Student: The target is a type II toxin-antitoxin system PemK/MazF family toxin from Erysipelotrichaceae.

Target sequence: MQVKEIEAFYDVCTTSDQSLIKQEWNKLWNWFIKEKRQEYSSISYRESVQRLISEKNYNVRRNIQSSKAMGLQVYPGDICYIDFGQAYLYEAGYQHFGLVLSIVHYKALVIPMTSNPQTYQKAFGKDGTYLYPLGKIEGMNRESVLFLNDAKFINTARIIDVKAHLDVAGWKFKEIKEKFKTSMLD

Starting minibinder sequence: EEVDFDALSLEQLMMYFAKWLENGGNPENLPSASDVDFDNEDAFDLEDFDDLMDKVFGDDGDDWDRYR

Predicted structure:
Amino acid sequence: MQVKEIEAFYDVCTTSDQSLIKQEWNKLWNWFIKEKRQEYSSISYRESVQRLISEKNYNVRRNIQSSKAMGLQVYPGDICYIDFGQAYLYEAGYQHFGLVLSIVHYKALVIPMTSNPQTYQKAFGKDGTYLYPLGKIEGMNRESVLFLNDAKFINTARIIDVKAHLDVAGWKFKEIKEKFKTSMLD
Amino acid sequence: EEVDFDALSLEQLMMYFAKWLENGGNPENLPSASDVDFDNEDAFDLEDFDDLMDKVFGDDGDDWDRYR
């Protein structure tokens, strides 16, 4: 399915009767479903599960104001399991843990993280400009590293659960905030 | 017995997949509704879910290449 075919449907909607619009919609829909089935046949089962979980999260939560409306209290310093949804290369996509830096209204500024040991070691070399070696935090199973250059605001309704907490008055949280400012904002 | 996926909460859906992963992640051997204790959400650990995904499928690629 190409963008030009979608644009052609918009033209039909402005110039054609309802019967023709319905027929063209069915063709477009059948084309989309065919493409989607082929897409899922070409990705791993790992990614398929991640996408299904993300679709479920989106379908049940997309119209919810915040995690508070779901009975989930989220605070700065929390390490949360978050559904980030679709992502491009070099972005955290689908489910990852993330550190909450701040909450402004119904959104949280979060920094995604990984427990991959190879990535963790890179924080001590030249990649340390955008990686922060968080270490092992009480409540987490493994050492983690933050992707400072993938920080983003999210609606807290994306948060699946809170796993751990980093003391916001502690030196580590202060160091993370300072590094984020100096490395990402200049 | 067939699972009603529309009725599952997000956590219950993840519990379903966790059970599938514990049994090896074989697409030919999906759990039935009776294989999963959906009422026991408090025992479900999200980090254990990630560990199961890694165990069955390997790491989610080389994070090095994803974050160049």
């Amino acid at each position: 399915m190409q963008v030009k075919e979608i644009e052609a449907f918009y033209d039909v909607c402005t110039t054609s009767d309802q019967s023709l619009i319905k027929q063209e919609w069915n063709k477009l829909w059948n084309w989309f479903i065919k493409e989607k089935r082929q897409e899922y046949s070409s990705i791993s089962y790992r990614e398929s599960v991640q996408r299904l979980i993300s679709e479920k999260n989106y379908n049940v939560r997309r119209n919810i104001q915040s995690s508070k409306a779901m009975g989930l209290q989220v605070y700065p310093g929390d390490i949360c399991y978050i559904d980030f949804g679709q992502a491009y290369l070099y972005e955290a996509g689908y489910q990852h843990f993330g550190l909450v830096l701040s909450i402004v209204h119904y959104k949280a500024l979060v920094i995604p993280m990984t427990s991959n040991p190879q990535t963790y070691q890179k924080a001590f070399g030249k990649d340390g400009t955008y990686l922060y070696p968080l270490g092992k935090i009480e409540g987490m199973n493994r050492e983690s590293v933050l992707f400072l250059n993938d920080a983003k605001f999210i609606n807290t309704a994306r948060i699946i659960d809170v796993k751990a907490h980093l003391d916001v008055a502690g030196w580590k949280f202060k160091e993370i905030k300072e590094k984020f400012k100096t490395s990402m904002l200049d | 017995e067939e699972v009603d996926f529309d009725a599952l909460s997000l956590e219950q859906l993840m519990m379903y997949f966790a059970k599938w992963l514990e049994n090896g992640g074989n697409p030919e051997n999906l759990p039935s509704a009776s294989d999963v204790d959906f009422d026991n959400e408090d025992a479900f650990d999200l980090e254990d879910f990630d560990d199961l995904m890694d165990k069955v499928f390997g790491d989610d690629g080389d994070d090095w290449d994803r974050y160049r």

All structures and binding outcomes here are computed, not measured.

Is binding to the target preserved in the S9N, L10E, W64Q variant?

Tutor: No, predicted binding is greatly reduced, and no reliable pose emerges. In the starting design, binder Leu10 lies against target Ile53, Lys56, Asn57 and Ile160. A charge beside those isoleucines may be costly, though the other changes could contribute.

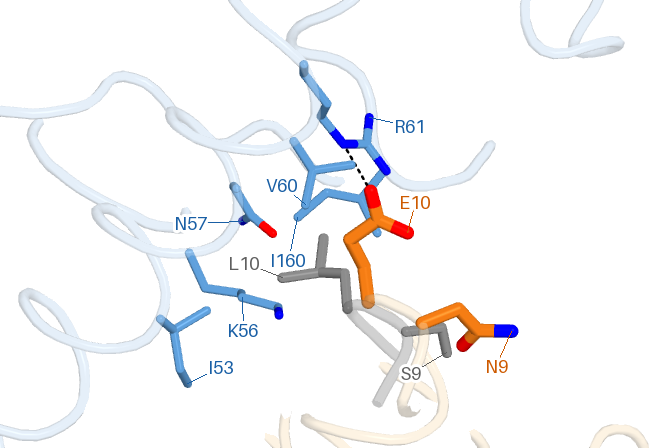
L10E and S9N near target Ile53, Lys56 and Ile160, with old side chains gray, new ones orange and target residues blue. Only one of the repeated predictions is pictured each time, with dashes for its possible hydrogen bonds; some don't hold up in repeat predictions, and the text doesn't count them.

Student: True or false: the M14F, E47N, W64K variant would outperform the baseline, still our starting design.

Tutor: False, the two are predicted to tie. Binder Phe14 adds contact with target Ile160, while Asn47 gives up glutamate's salt bridge to target Lys163 and hydrogen bond to target Asn141. Binder Lys64 finds no steady partner. Gains and losses may cancel, and the baseline stays.

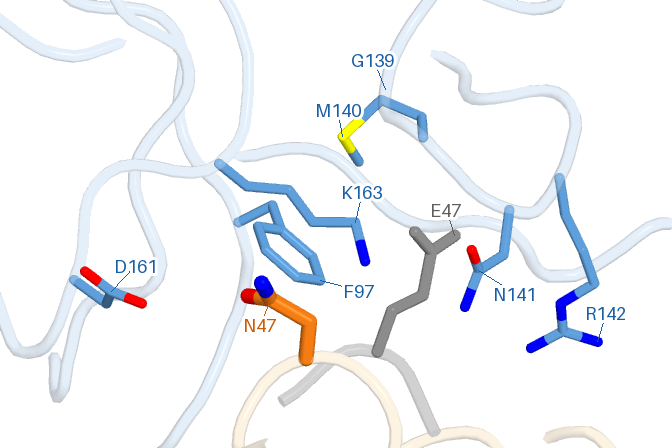
E47N near target Phe97, Asn141 and Lys163.

Student: Does L10V undermine what the baseline already does well?

Tutor: No, it builds on it in the predictions and becomes the baseline. In the binder's first helix, valine keeps target Lys56, Asn57 and Ile160 but lets go of Ile53. Binder Asp6 gains a backbone hydrogen bond to target Lys56, so the smaller hydrophobic side chain may help this region settle.

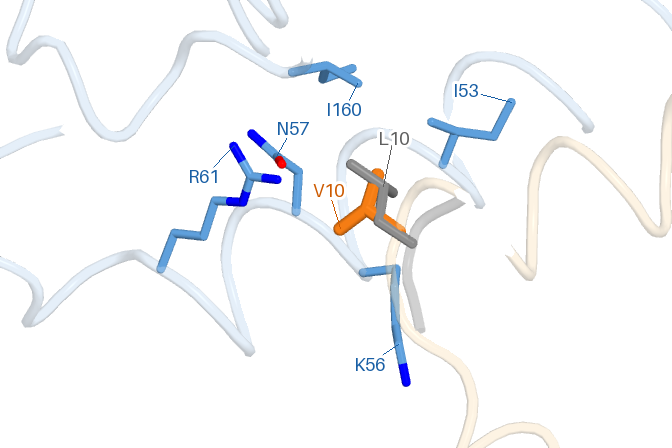
L10V near target Ile53, Lys56, Asn57 and Ile160.

Student: Judge the F49R variant: does binding drop?

Tutor: Yes, predicted binding drops sharply, leaving no trustworthy pose. Phe49, in the binder's second helix, rests on target Ile53. Arginine probably brings charge to a spot that needs a nonpolar surface.

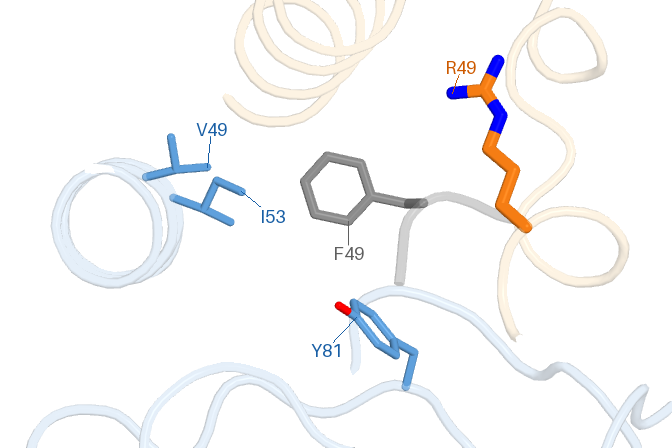
F49R laid onto the earlier design's pose, near target Val49, Ile53 and Tyr81.

Student: Is binding preserved with L46P, D50Q and Y67N?

Tutor: Preserved and improved, by prediction, so all three carry forward. Binder Pro46 keeps target Tyr81 and Asp161 and trades Ile160 for Phe97. Binder Gln50 retains the hydrogen bond to target Tyr81 without aspartate's charge. In the binder's tail, Asn67 loses tyrosine's contact with target Tyr90. No single change can take the credit.

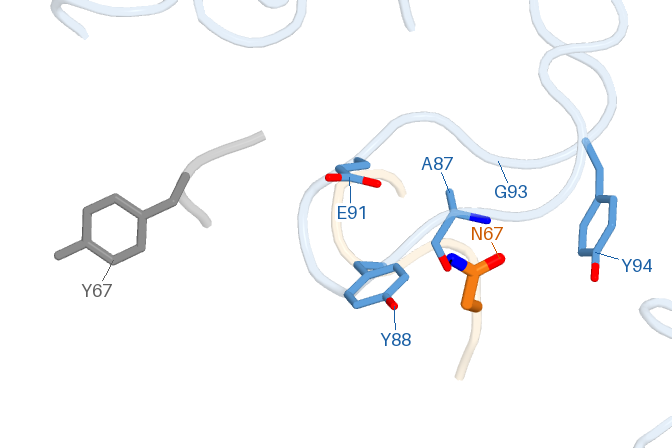
Y67N near target Gly93 and Tyr94, with the old binder laid onto the new pose.

Student: True or false: F49I would outperform this baseline.

Tutor: False, it is predicted to underperform badly. Isoleucine fails to hold the contact that binder Phe49 makes with target Ile53. Being hydrophobic seems insufficient here; the ring's reach and shape probably matter.

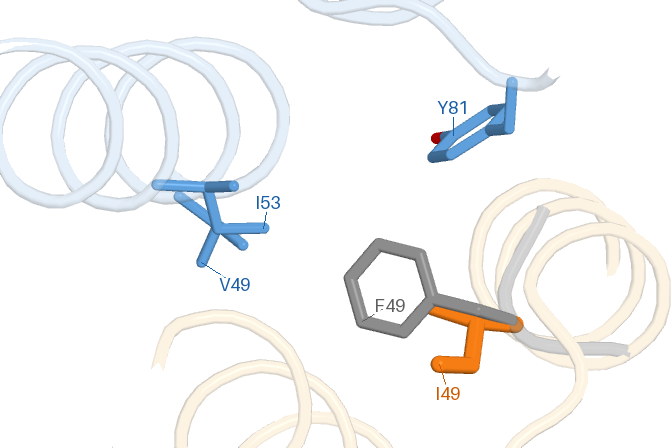
F49I near target Val49, Ile53 and Tyr81.

Student: Do A7Q, P46I and R66N undermine the baseline?

Tutor: Yes, they undermine its predicted binding. Binder Ile46 lacks proline's contact with target Phe97, and binder Glu47 loses its hydrogen bond to the backbone of target Arg142. Binder Gln7 has no steady partner, while Asn66 meets target Tyr90. The losses in the second helix may outweigh that gain.

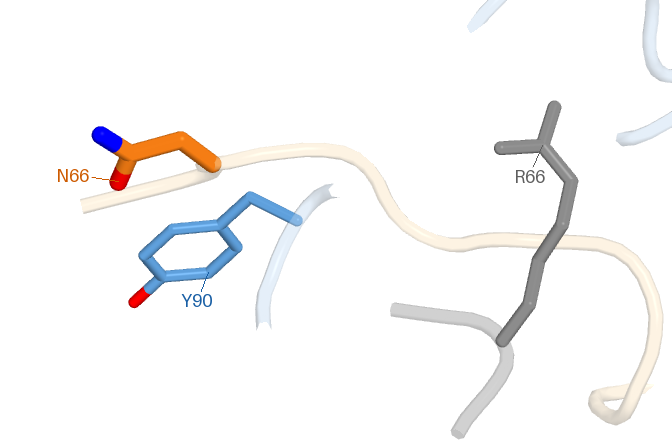
R66N near target Tyr90, with the old binder laid onto the new pose.

Student: Judge the A7D, E47Q, F57Q variant: does binding drop?

Tutor: Yes, modelled binding drops steeply. Binder Gln47 keeps its packing but loses the salt bridge to target Lys163. Binder Gln57 gives up target Tyr45 while hydrogen bonding to target Ser44, and binder Asp7 makes no lasting contact. The E47N-containing variant ties without that same bridge, so losing hydrophobic packing at position 57 is a plausible but unproven cause.

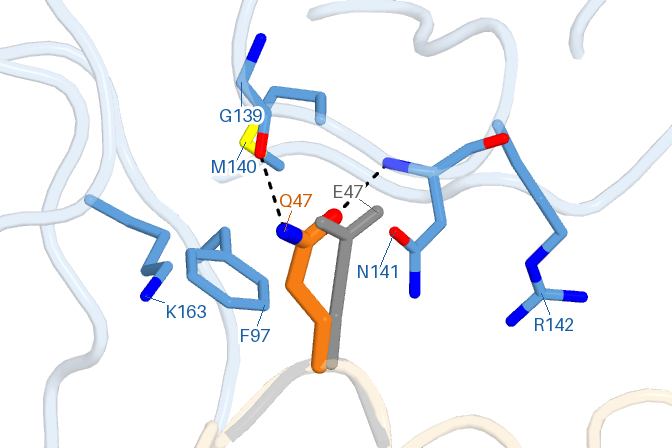
E47Q near target Gly139, Asn141 and Lys163.

Student: Is binding preserved in the R66D variant?

Tutor: Yes, predicted binding is essentially preserved, and the baseline stays. Binder Arg66 only grazes target Glu91 and His96, whereas aspartate lies against target Tyr90. Charge appears to matter little at this tail position.

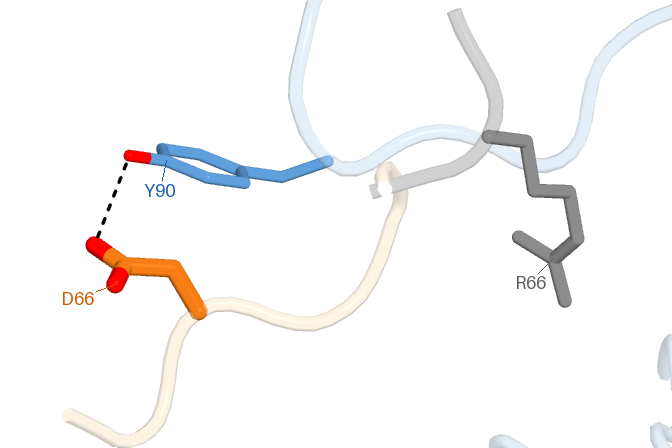
R66D near target Tyr90, with the old binder laid onto the new pose.

Student: True or false: the E11K, W64I, R66W variant would outperform the baseline.

Tutor: True, it is predicted to do so and becomes the new baseline. Binder Glu11 sits near the likewise negative target Asp161; lysine forms a salt bridge there and also touches target Ile160. Binder Ile64 keeps target Phe147 and exchanges Tyr90 for Ala92 and His96, while binder Trp66 takes over target Tyr90. Both charge pairing and tail packing could help, but they come together here.

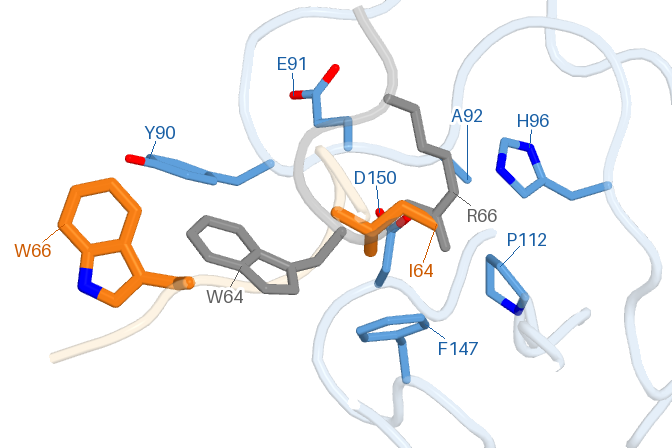
W64I and R66W near target Tyr90, Ala92, His96 and Phe147.

Student: Do V10M, W20I and D54Y undermine what this baseline does well?

Tutor: Yes, severely, according to the prediction. Binder Asp54 forms salt bridges with target Arg46 and Arg142, which neutral tyrosine cannot replace. Binder Met10 trades target Ile160 for Ile53, and binder Asp6 and Leu8 lose their backbone hydrogen bonds to target Lys56. Either disruption could be responsible; binder Trp20 has little contact to lose.

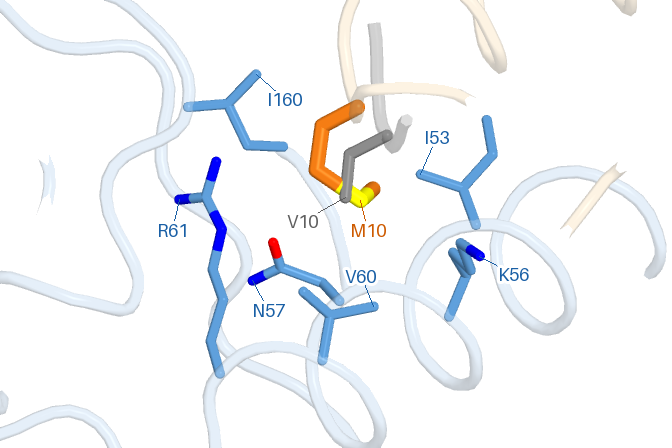
V10M near target Ile53, Lys56 and Ile160.

Student: Judge the D51E, M53R, D59E variant: does binding drop?

Tutor: Yes, computed binding drops. Binder Glu51 keeps the salt bridge to target Arg142, and binder Glu59 adds one to target Arg46. However, binder Arg53 loses methionine's packing against target Val49 and puts positive charge beside target Arg46. Binder Gln50 also loses its hydrogen bond to target Tyr81. These costs may exceed the gains.

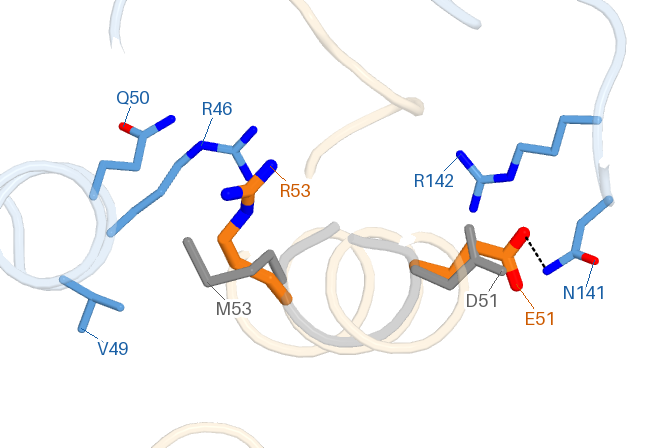
M53R and D51E near target Arg46, Val49, Asn141 and Arg142.

Student: Is binding preserved with L13A, Q50Y and D60W?

Tutor: No, it is predicted to be much reduced. Binder Ala13 no longer reaches target Ile53, and binder Trp60 forfeits aspartate's salt bridge to target Arg46. Binder Tyr50 gains contacts, including a hydrogen bond to target Ser115, but loses the one to target Tyr81. The blame cannot be assigned to one change.

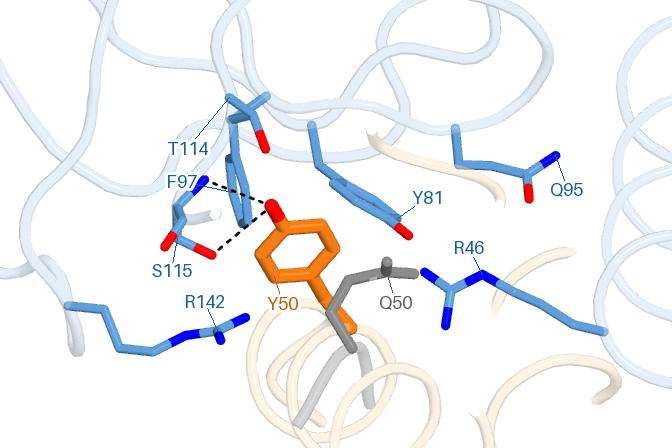
Q50Y near target Tyr81, Phe97, Ser115 and Arg142.

Student: True or false: F57L would outperform the baseline.

Tutor: False, a tie is expected, so binder Phe57 stays. Leucine covers the same target residues, Tyr45 and Arg46, suggesting that a hydrophobic side chain suffices at this end of the second helix, even without a ring.

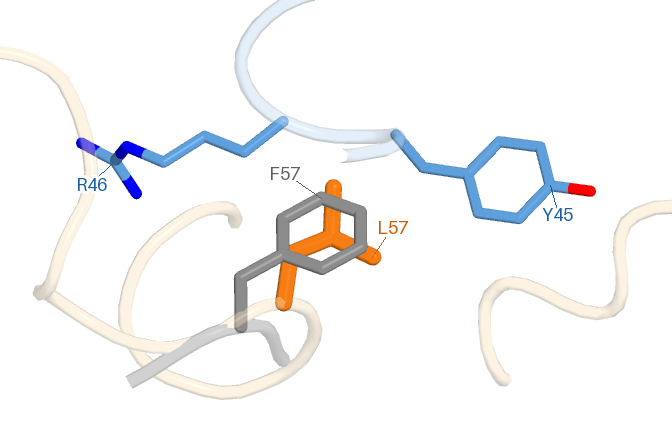
F57L near target Tyr45 and Arg46.

Student: Does N67E undermine the baseline?

Tutor: No, it keeps pace in the predictions, though it isn't carried forward. Binder Asn67 touches target Lys122, while glutamate finds no stable partner despite its complementary charge. That tail contact appears dispensable.

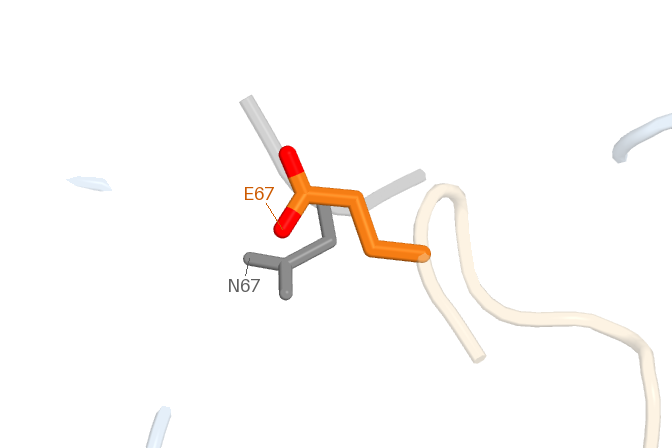
N67E, with the old binder laid onto the new pose and no target residue close enough to draw.

Student: Judge the A7Q, L8Y, D60W variant: does binding drop?

Tutor: Yes, it is predicted to drop. Binder Tyr8 keeps the backbone hydrogen bond to target Lys56, and binder Gln7 makes no steady contact. Binder Trp60 lies against target Asn116, Pro117 and Arg142 but gives up the salt bridge to target Arg46. Both variants containing D60W fare poorly, hinting that the aspartate matters, though neither isolates it.

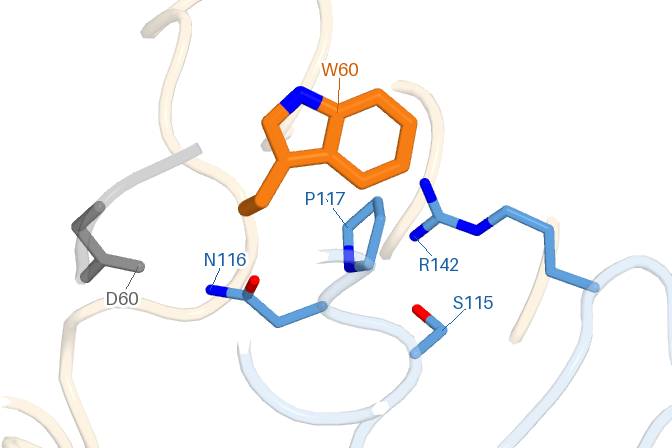
D60W near target Asn116, Pro117 and Arg142, with the old binder laid onto the new pose.

Student: Is binding preserved with P46Y, Q50D and M53L?

Tutor: Yes, modelled binding is essentially preserved, and the baseline stands. Binder Tyr46 keeps proline's partners, adding target Ile160 and a hydrogen bond to target Asp161, while binder Lys11 loses its packing on both. Binder Asp50 still hydrogen bonds to target Tyr81, but binder Leu53 misses target Val49. The exchanges may balance.

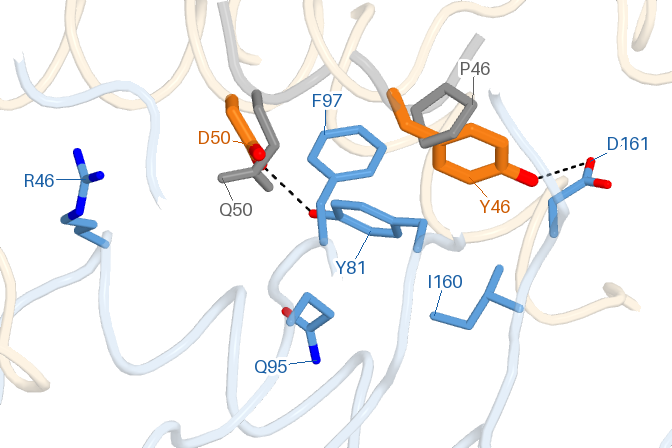
P46Y and Q50D near target Tyr81, Phe97, Ile160 and Asp161.

Student: True or false: L13K would outperform the baseline.

Tutor: False, it is predicted to fall far short, with no dependable pose. Binder Leu13 nestles against target Ile53 and Lys56. Lysine probably spoils that hydrophobic packing while bringing like charges together.

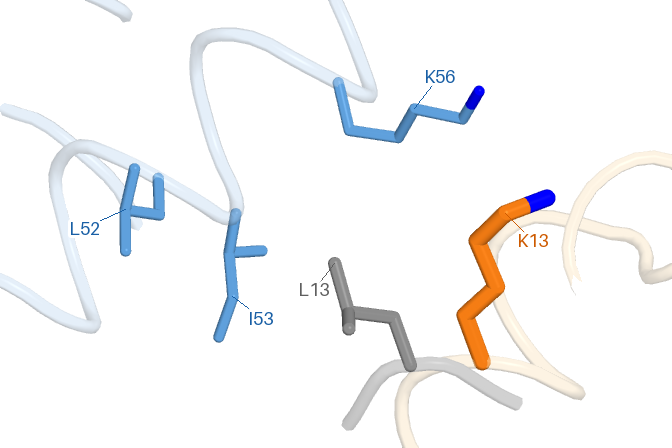
L13K near target Leu52, Ile53 and Lys56.

Student: Which design comes out best overall?

Tutor: The one carrying L10V, E11K, L46P, D50Q, W64I, R66W and Y67N, which is predicted to bind far better than the start, with a confidently modelled interface.

Its sequence: EEVDFDALSVKQLMMYFAKWLENGGNPENLPSASDVDFDNEDAFDPEDFQDLMDKVFGDDGDDIDWNR

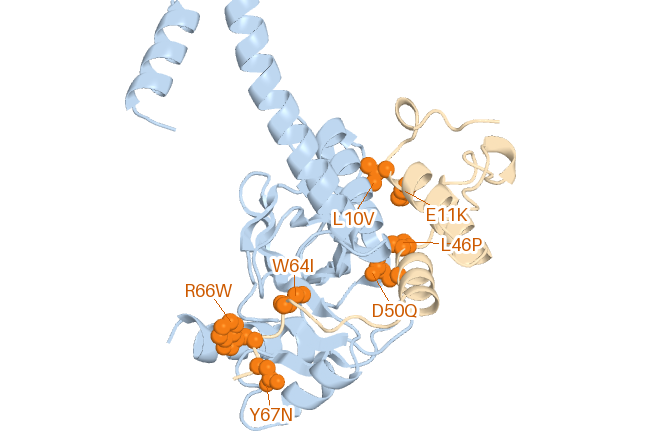
The final complex, with the target pale blue, the binder pale orange and side chains that differ from the start as orange spheres.

Student: What does this target want from a binder?

Tutor: The predictions favor a hydrophobic core around target Ile53, supplied by binder Leu13, Met14, Phe17 and Phe49. Keep the ring at binder position 49 and a compact valine at 10, near the backbone hydrogen bonds to target Lys56.

Around that core, they favor complementary charges, although this evidence comes from combined changes. Binder Asp51, Asp54 and Asp60 serve the patch formed by target Arg46 and Arg142, binder Glu47 pairs with target Lys163, and binder Lys11 with target Asp161.

Binder position 46 appears to suit proline or tyrosine reaching target Phe97, and position 50 a hydrogen-bonding partner for target Tyr81. Hydrophobic side chains fit binder positions 53, 57 and 64, while 66 and 67 tolerate variety. Above all, the predictions favor avoiding positive charge at binder positions 13 and 49. More tentatively, they argue against charge at 10 or 53 and against replacing the acids facing target Arg46 with aromatic rings.